This site on a sensor histidine kinase from Alphaproteobacteria poses a problem of mixed chemistry. Its helices expose a long stretch of hydrophobic side chains, interrupted and bordered by arginine, histidine and glutamine. A binder has to cover the greasy surface while accommodating the polar groups around it.

Target sequence: MISLTARANEAFGEASRDLLGRISALGRAHEFVRPHSEKSQPEGKEVTLATLLATIFETYPAFSERRIAISGPDIAVESRAATPVALVFHELATNAMKYGALSNPEGRISLDLSTEDEMVRFRWREHGAHIDKASEPQTGFGSRLIELAVKQQLGGNYERTWHDDGVELVMDVRKSRLQEPS

Starting binder: HNPLIDALMNKLDYLIYRLEVLAAMVQEVMARINDYSPEELREIQREFIEEYMRLAEEYAEYDELYFDERYRDRIRRAARDGGPGGRRAAAAAR

Folding the sequences together gives this model.
Amino acid sequence: MISLTARANEAFGEASRDLLGRISALGRAHEFVRPHSEKSQPEGKEVTLATLLATIFETYPAFSERRIAISGPDIAVESRAATPVALVFHELATNAMKYGALSNPEGRISLDLSTEDEMVRFRWREHGAHIDKASEPQTGFGSRLIELAVKQQLGGNYERTWHDDGVELVMDVRKSRLQEPS
Amino acid sequence: HNPLIDALMNKLDYLIYRLEVLAAMVQEVMARINDYSPEELREIQREFIEEYMRLAEEYAEYDELYFDERYRDRIRRAARDGGPGGRRAAAAAR
Repeated sequence: MISLTARANEAFGEASRDLLGRISALGRAHEFVRPHSEKSQPEGKEVTLATLLATIFETYPAFSERRIAISGPDIAVESRAATPVALVFHELATNAMKYGALSNPEGRISLDLSTEDEMVRFRWREHGAHIDKASEPQTGFGSRLIELAVKQQLGGNYERTWHDDGVELVMDVRKSRLQEPS
Repeated sequence: HNPLIDALMNKLDYLIYRLEVLAAMVQEVMARINDYSPEELREIQREFIEEYMRLAEEYAEYDELYFDERYRDRIRRAARDGGPGGRRAAAAAR
């Protein structure tokens, strides 16, 4: 039987590692925002969604194991996209590791990008999750961050759908919020 | 050279510094976790999460201001470098 103190220490440790990961993710995104002046500048001049997403996911073992697959057209993006995209996908990946597809060795994620007119659609689809792990949808701090990033910073909308084998989140954003207005 | 753009970037850099300080505080409490009761840890956790959210929200706000001012600055520069079309761009930027 685990003592109440040991249980509290484990819960605090998990929350603290999550918070440190969020701080790190925002710090890395900020480097795309800063003008070029430091040795840690990104290589190349063009930032694309593929490059940005790879930077976000490269800290997750599942990505190097090819359990997070990104597909669809690659789009050039301005540095203004870095922070909100990082907030959304860091939260999605963290939740997948703790409660979703990535908590199982066989689980996988597809992130499908598509464009139509002036909109970009991000479809995050988890497979191989056990839905009964959480009796209710996750709400709270992570949901506030996704709301901030999608609705305030990207000016978009999103919808979450629960399937038998995993969650799906579809986010729609105007190209003009990811790219410089023409 | 736009001093407002510089000031907004300095603010964003400061917010990142504040987040790094928070990370150090988180790590310090983790290193001394046995010095705290379960109730103290729950309260500290709530305070850390609230501080992070406040800093992230402030970052989002200044991030928007920074990019808005960069856009306006680009429009103003185009107006100074151009002829009649440049004057129209400057008027639109106001």

All structures and binding effects here are predicted by computation, and none has been measured in a laboratory. The binder lays its first two helices along the site. Each variant mutates the incumbent, meaning the best design so far, and is compared with it.

## Variant 1: position 13

Q: The binder's Asp13 hydrogen-bonds to the target's His30 and forms a salt bridge with its Arg34. What does D13E do?

A: Predicted affinity holds steady, so the incumbent stays. Glu13 keeps both interactions and packs against His30, while the binder's Met9 loses touch with Arg34. Either acid seems able to reach these partners.

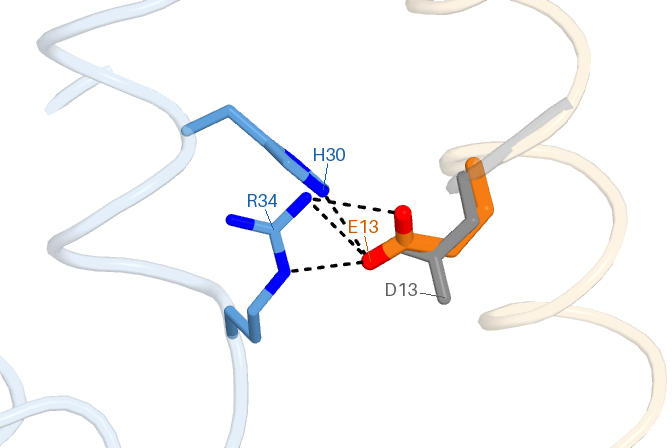
D13E beside the target's His30 and Arg34, with the old side chain gray, the new one orange and target residues blue. Only one of the repeated predictions is pictured each time, with dashes for its possible hydrogen bonds; only those that persist from model to model count as bonds in the text.

## Variant 2: position 63

Q: Asp63, on the binder's second helix, only grazes the target's Val33, Arg80 and Gln153. How does D63E fare?

A: The modelled interaction gets stronger, and D63E is carried forward. Glu63 hydrogen-bonds to the target's Thr83 and Gln153, probably because the extra methylene brings the carboxylate within reach. Elsewhere, the binder's Glu50 gains a salt bridge with target Arg144, and its Arg74 stops packing on target Glu180.

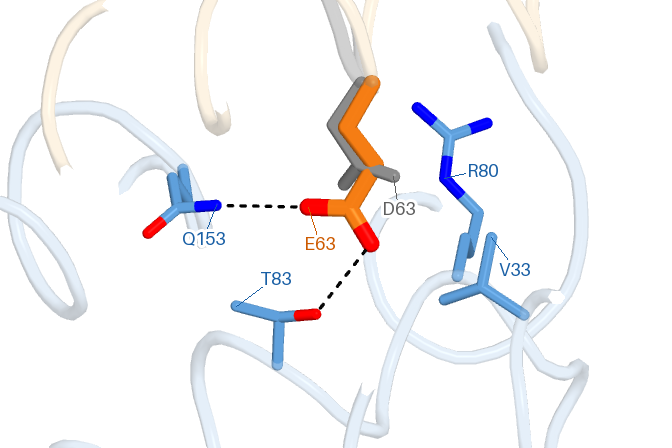
D63E with the target's Val33, Arg80, Thr83 and Gln153.

## Variant 3: position 67

Q: The binder's Phe67 rests on the target's Val33, Ser79 and Arg80. What follows from F67H?

A: The mutation is predicted to weaken binding and is dropped. His67 keeps Arg80 and hydrogen-bonds to the target's Ser182, but leaves Val33 and Ser79. The smaller, more polar ring probably covers this patch less well.

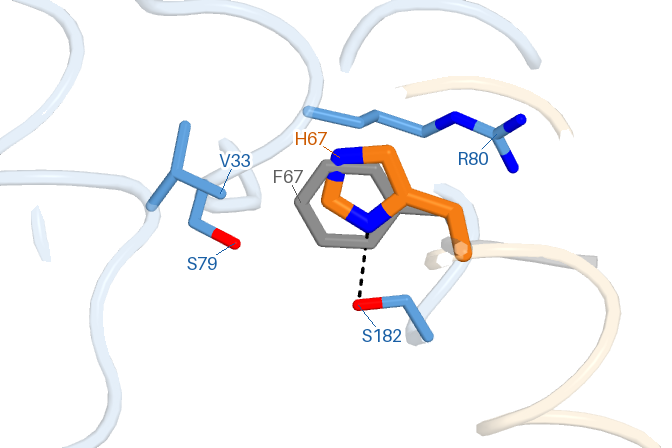
F67H with the target's Val33, Ser79, Arg80 and Ser182.

## Variant 4: position 28

Q: Glu28, in the binder's first helix, has no lasting contact with the target. Does E28A matter?

A: Predicted affinity rises, and E28A joins the incumbent. Ala28 makes no lasting contact either, so the contacts do not explain the gain. Alanine's preference for helices is one possible cause.

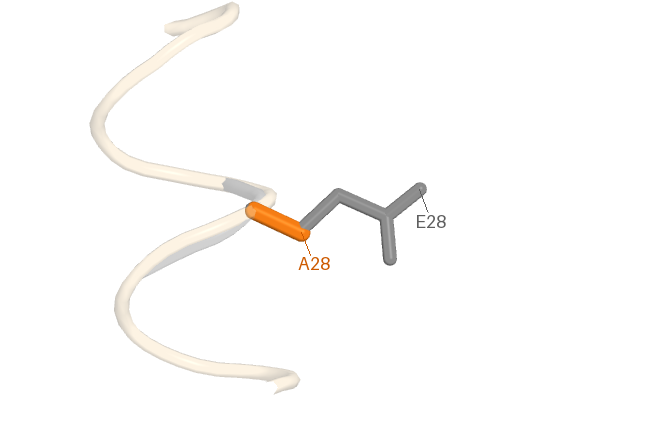
E28A, with no target residue near enough to draw.

## Variant 5: position 5

Q: Ile5, early in the same binder helix, also lacks a steady target partner. What about I5A?

A: This mutation is predicted to be harmless, but offers no gain and is not kept. Ala5 likewise has no steady partner, suggesting that the interface needs no bulk here.

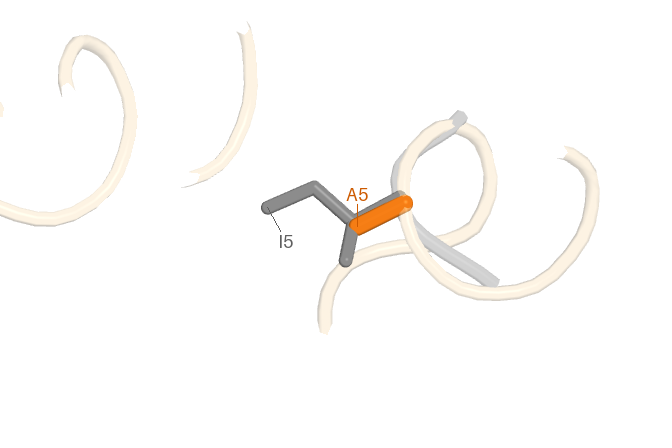
I5A, with no target residue close enough to show.

## Variant 6: positions 48 and 52

Q: The binder's Phe48 touches target Phe12. Its Tyr52 packs among the target's Leu19, Arg22, Ile23, Phe141 and Leu145, and hydrogen-bonds to the Arg22 backbone. What happens with F48L and Y52F together?

A: The modelled interaction is about as strong as before, and neither is adopted. Leu48 still meets Phe12, and Phe52 keeps the same packing without the hydrogen bond. Hydrophobic coverage appears to matter more here than the hydroxyl.

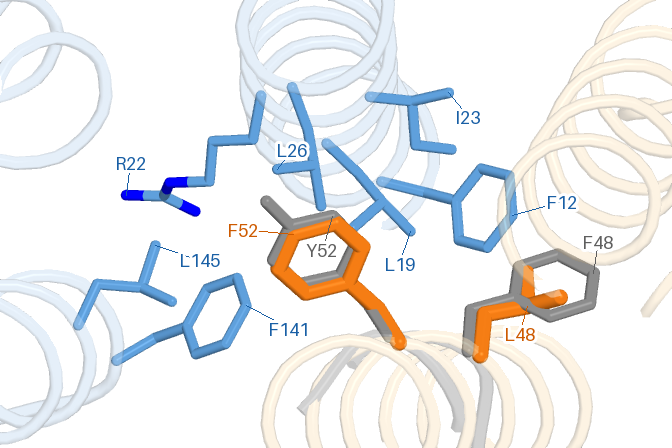
F48L and Y52F with the target's Phe12, Leu19, Arg22, Ile23, Phe141 and Leu145.

## Variant 7: positions 9 and 49

Q: The binder's Met9 lies against target Val33 and Arg34, and its Ile49 against target Phe141. What do M9A and I49L do together?

A: Predicted binding barely moves, leaving the incumbent in place. Ala9 touches the target's Pro35 instead, while Leu49 keeps Phe141 and adds target Leu19. Both positions may be tolerant, though a loss at one could hide a gain at the other.

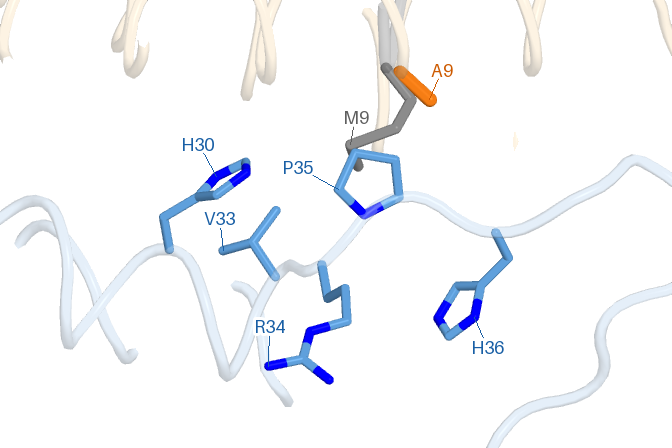
M9A with the target's Val33, Arg34 and Pro35.

## Variant 8: position 38

Q: Pro38, near the start of the binder's second helix, contacts target Ala8. What is the effect of P38L?

A: There is no appreciable change in predicted affinity, and proline stays. Leu38 also contacts Ala8, while the binder's Phe48 slips off target Phe12. A larger side chain seems to find little more to cover at this edge.

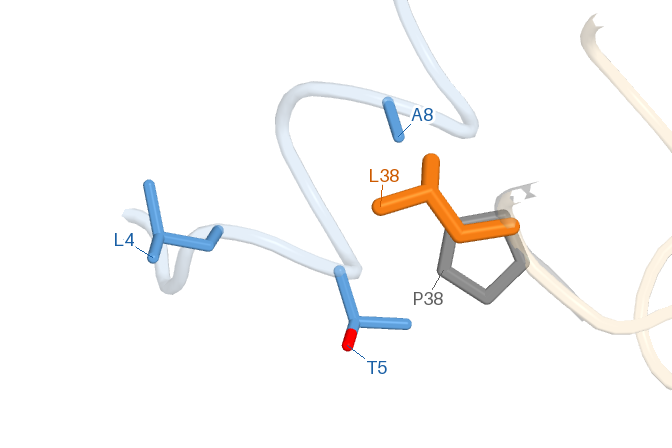
P38L near the target's Leu4, Thr5 and Ala8.

## Variant 9: position 60

Q: The binder's Ala60 sits against the target's Leu148 and Gln153. How does A60L compare?

A: It is predicted to be neutral and is set aside. Leu60 additionally reaches the target's Thr83 and Leu87, but the binder's Glu63 loses its hydrogen bond to Gln153, and several other polar contacts rearrange. The extra packing may be offset by disturbance to its neighbours.

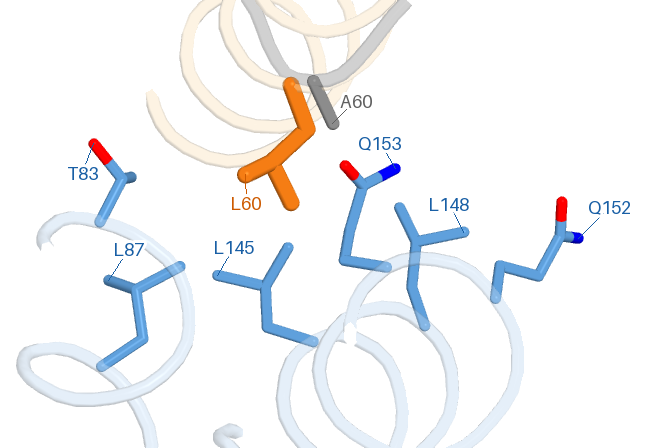
A60L with the target's Thr83, Leu87, Leu148 and Gln153.

## Variant 10: position 67

Q: The binder's Phe67 still covers target Val33, Ser79 and Arg80. What does F67Y bring?

A: Modelled binding stays level, so phenylalanine remains. Tyr67 packs on Val33 and Arg80 and hydrogen-bonds to Ser79 and the backbone of Ser79 and Arg80. Unlike histidine, it preserves the six-membered ring and the Val33 contact, which may be why it is tolerated. Its hydrogen bonds may only repay the cost of leaving water.

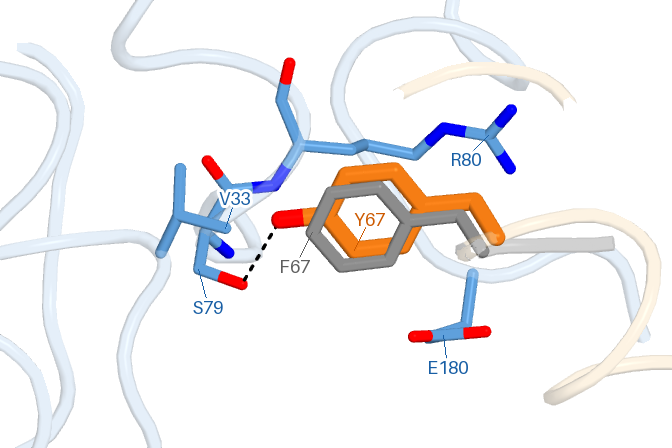
F67Y with the target's Val33, Ser79, Arg80 and Glu180.

## Variant 11: position 30

Q: Met30, in the binder's first helix, packs against target Phe12 and Ser16. What results from M30R?

A: Predicted affinity is essentially unchanged, and the mutation is not retained. Arg30 keeps the same packing, presumably through its hydrocarbon stem. Its charge lands near the target's Arg17 without an evident net penalty.

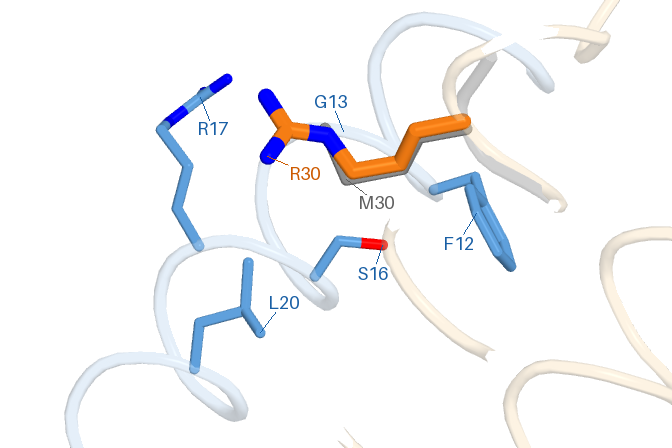
M30R with the target's Phe12, Ser16 and Arg17.

## Variant 12: position 19

Q: The binder's Leu19, midway along its first helix, contacts the target's Ile23 and Leu26. What does L19N do?

A: Predicted affinity falls sharply, and the incumbent stands. Asn19 hydrogen-bonds to the Ile23 backbone, but the hydrophobic packing disappears and the binder shifts on the target. Its Asp13 and Ile16 lose target His30, its Met9 loses target Val33, and its Tyr14 now meets target Leu87, His90 and Glu91. The leucine probably anchors the helix in a way that a polar amide cannot.

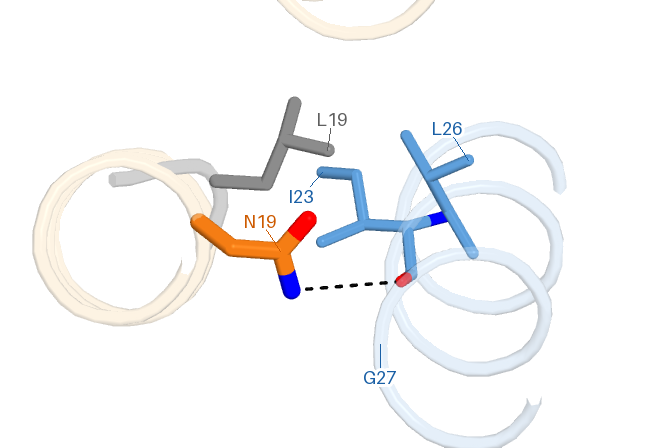
L19N with the target's Ile23, Leu26 and Gly27, the old binder overlaid on the new pose.

## Variant 13: position 41

Q: Leu41, on the binder's second helix, touches target Asn9 and Phe12. How does L41M fare?

A: The swap leaves modelled binding much as it was and is not taken up. Met41 keeps those partners and adds the target's Ala8. Either hydrophobic side chain seems adequate beside Phe12.

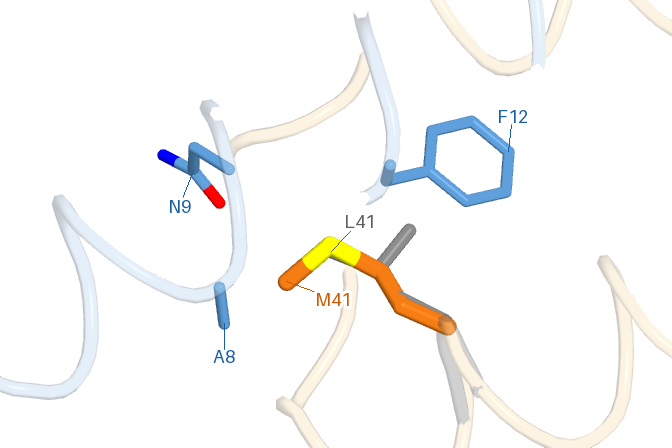
L41M with the target's Ala8, Asn9 and Phe12.

## Variant 14: positions 49 and 60

Q: The binder's Ile49 contacts target Phe141, and its Ala60 contacts target Leu148 and Gln153. What comes of pairing I49T with A60I?

A: The pair is predicted to strengthen binding, and both mutations enter the incumbent. Thr49 stays on Phe141, while Ile60 keeps Gln153 and trades Leu148 for target Leu87. The binder's Glu64 gains a hydrogen bond to target Gln152, and its Glu57 replaces Glu50 in the salt bridge to target Arg144.

Leu60 also reaches Leu87 with no predicted gain, so that contact alone is an unlikely explanation. Isoleucine may fit better, since Glu63 keeps its bond to Gln153 here, but neither mutation is tested alone and the credit cannot be divided.

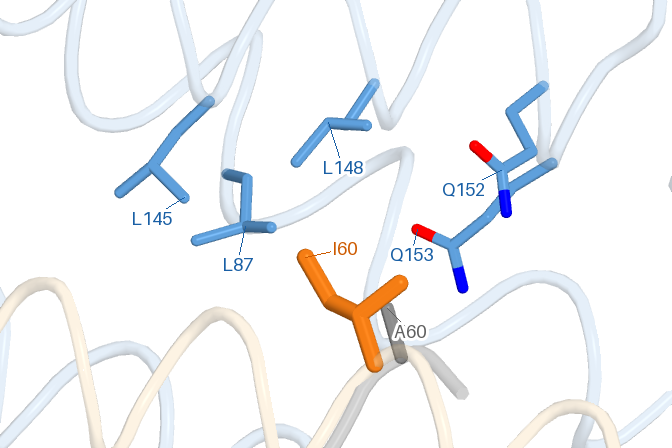
A60I with the target's Leu87, Leu148, Gln152 and Gln153.

## Variant 15: position 63

Q: The binder's Glu63 hydrogen-bonds to target Thr83 and Gln153 and packs against Thr83. What is the consequence of E63R?

A: The modelled interaction gets much weaker, so glutamate stays. Arg63 packs on the target's Val33, Arg80 and Thr83 and bonds to the Arg80 backbone, but the original hydrogen bonds vanish, as does the one from binder Glu64 to target Gln152. New salt bridges from the binder's Glu64 and Asp68 to Arg80 do not compensate. Together with the aspartate result, this suggests a need for an acceptor of the right length, with positive charge unwelcome beside Arg80.

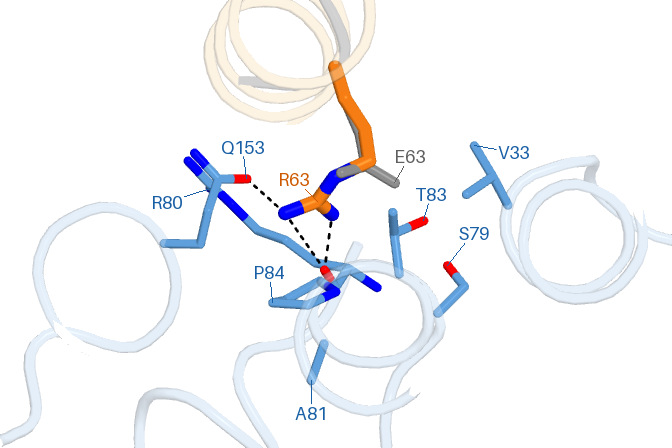
E63R with the target's Val33, Arg80, Thr83 and Gln153.

## Variant 16: positions 22 and 33

Q: The binder's Leu22 touches target Ile23, and its loop residue Ile33 touches target Asn9 and Phe12. What do L22M and I33V do together?

A: Their combined effect on predicted binding is negligible, and neither is kept. Met22 stays on Ile23, while Val33 of the binder retains Asn9 but loses Phe12. Other binder residues still surround that ring, which may cushion the loss.

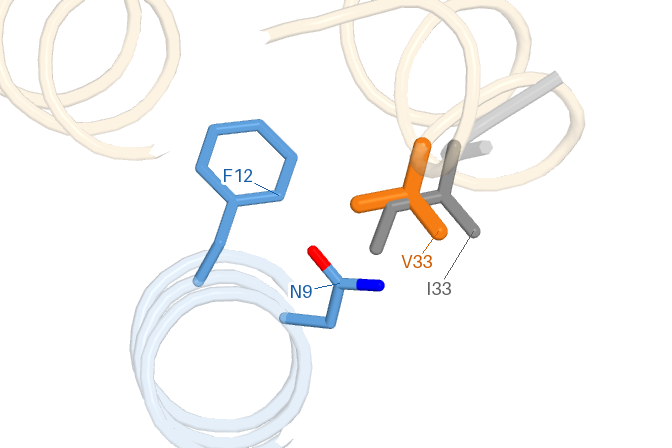
I33V with the target's Asn9 and Phe12.

## Variant 17: position 64

Q: Glu64, within the binder's second helix, packs against and hydrogen-bonds to target Gln152. What happens with E64P?

A: This mutation is predicted to be very harmful and is discarded. Pro64 loses Gln152 and only brushes the target's Gln153. Proline also lacks the backbone NH that a helix relies on, so it may strain the segment carrying the binder's Ile60, Glu63 and Phe67. The lost contact and the strain cannot be separated here.

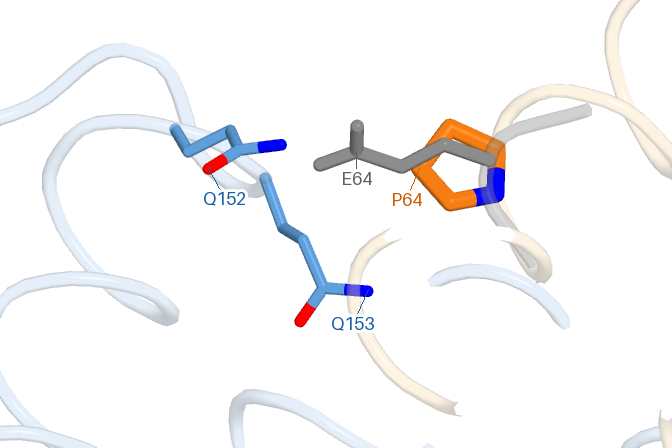
E64P with the target's Gln152 and Gln153.

## Variant 18: position 9

Q: The binder's Met9 packs on target Val33 and Arg34. How does M9I compare?

A: Predicted affinity neither rises nor falls appreciably, and methionine remains. Ile9 keeps Arg34 and exchanges Val33 for the target's Pro35. As the variant containing alanine here also suggests, this edge seems to accept several shapes.

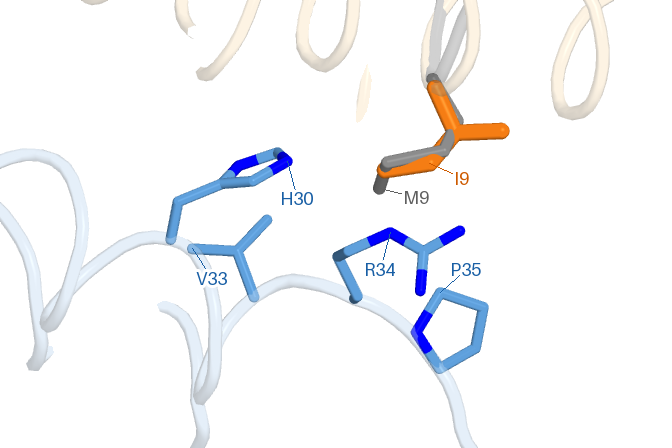
M9I with the target's Val33, Arg34 and Pro35.

## The resulting design

The best design overall is variant 14, which carries E28A, I49T, A60I and D63E. It is predicted to bind far more strongly than the starting design, and its interface is modelled with confidence.

Final binder: HNPLIDALMNKLDYLIYRLEVLAAMVQAVMARINDYSPEELREIQREFTEEYMRLAEEYIEYEELYFDERYRDRIRRAARDGGPGGRRAAAAAR

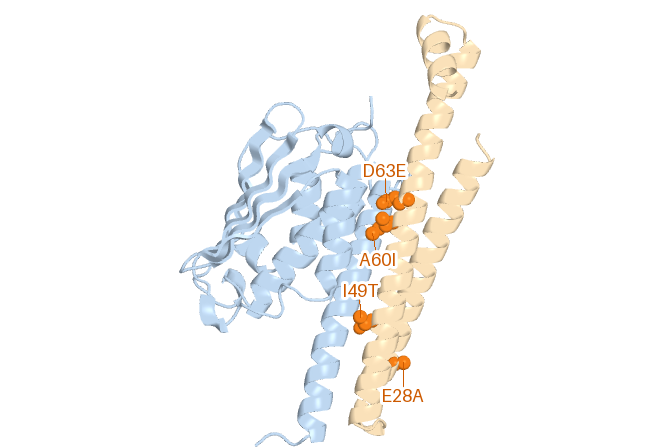
The whole final complex, with the target pale blue, the binder pale orange and the side chains that differ from the start as orange spheres.

## What this target wants

The predictions favor a continuous hydrophobic face. Binder position 19 needs a leucine-like side chain against the target's Ile23 and Leu26. An aromatic ring at binder position 52 covers the patch around target Ile23, Phe141 and Leu145, apparently with little need for a hydroxyl. Binder residues 29, 30, 33, 41, 44 and 48 surround target Phe12, and the substitutions tried among them are tolerated. At binder position 67, phenylalanine or tyrosine suits the target's Val33 and Arg80.

Among polar contacts, the predictions favor glutamate at binder position 63, reaching target Thr83 and Gln153. They also support a helix-compatible residue at 64, where glutamate meets target Gln152, and either acid at 13, facing target His30 and Arg34. Alanine at 28 is favored without a direct contact, and Thr49 with Ile60 is favored as a pair.

The binder substitutions to avoid, by these predictions, are a polar amide at 19, arginine at 63, proline at 64 and, less severely, histidine at 67. A new hydrogen bond is a poor trade when it costs the packing or polar contacts already in place.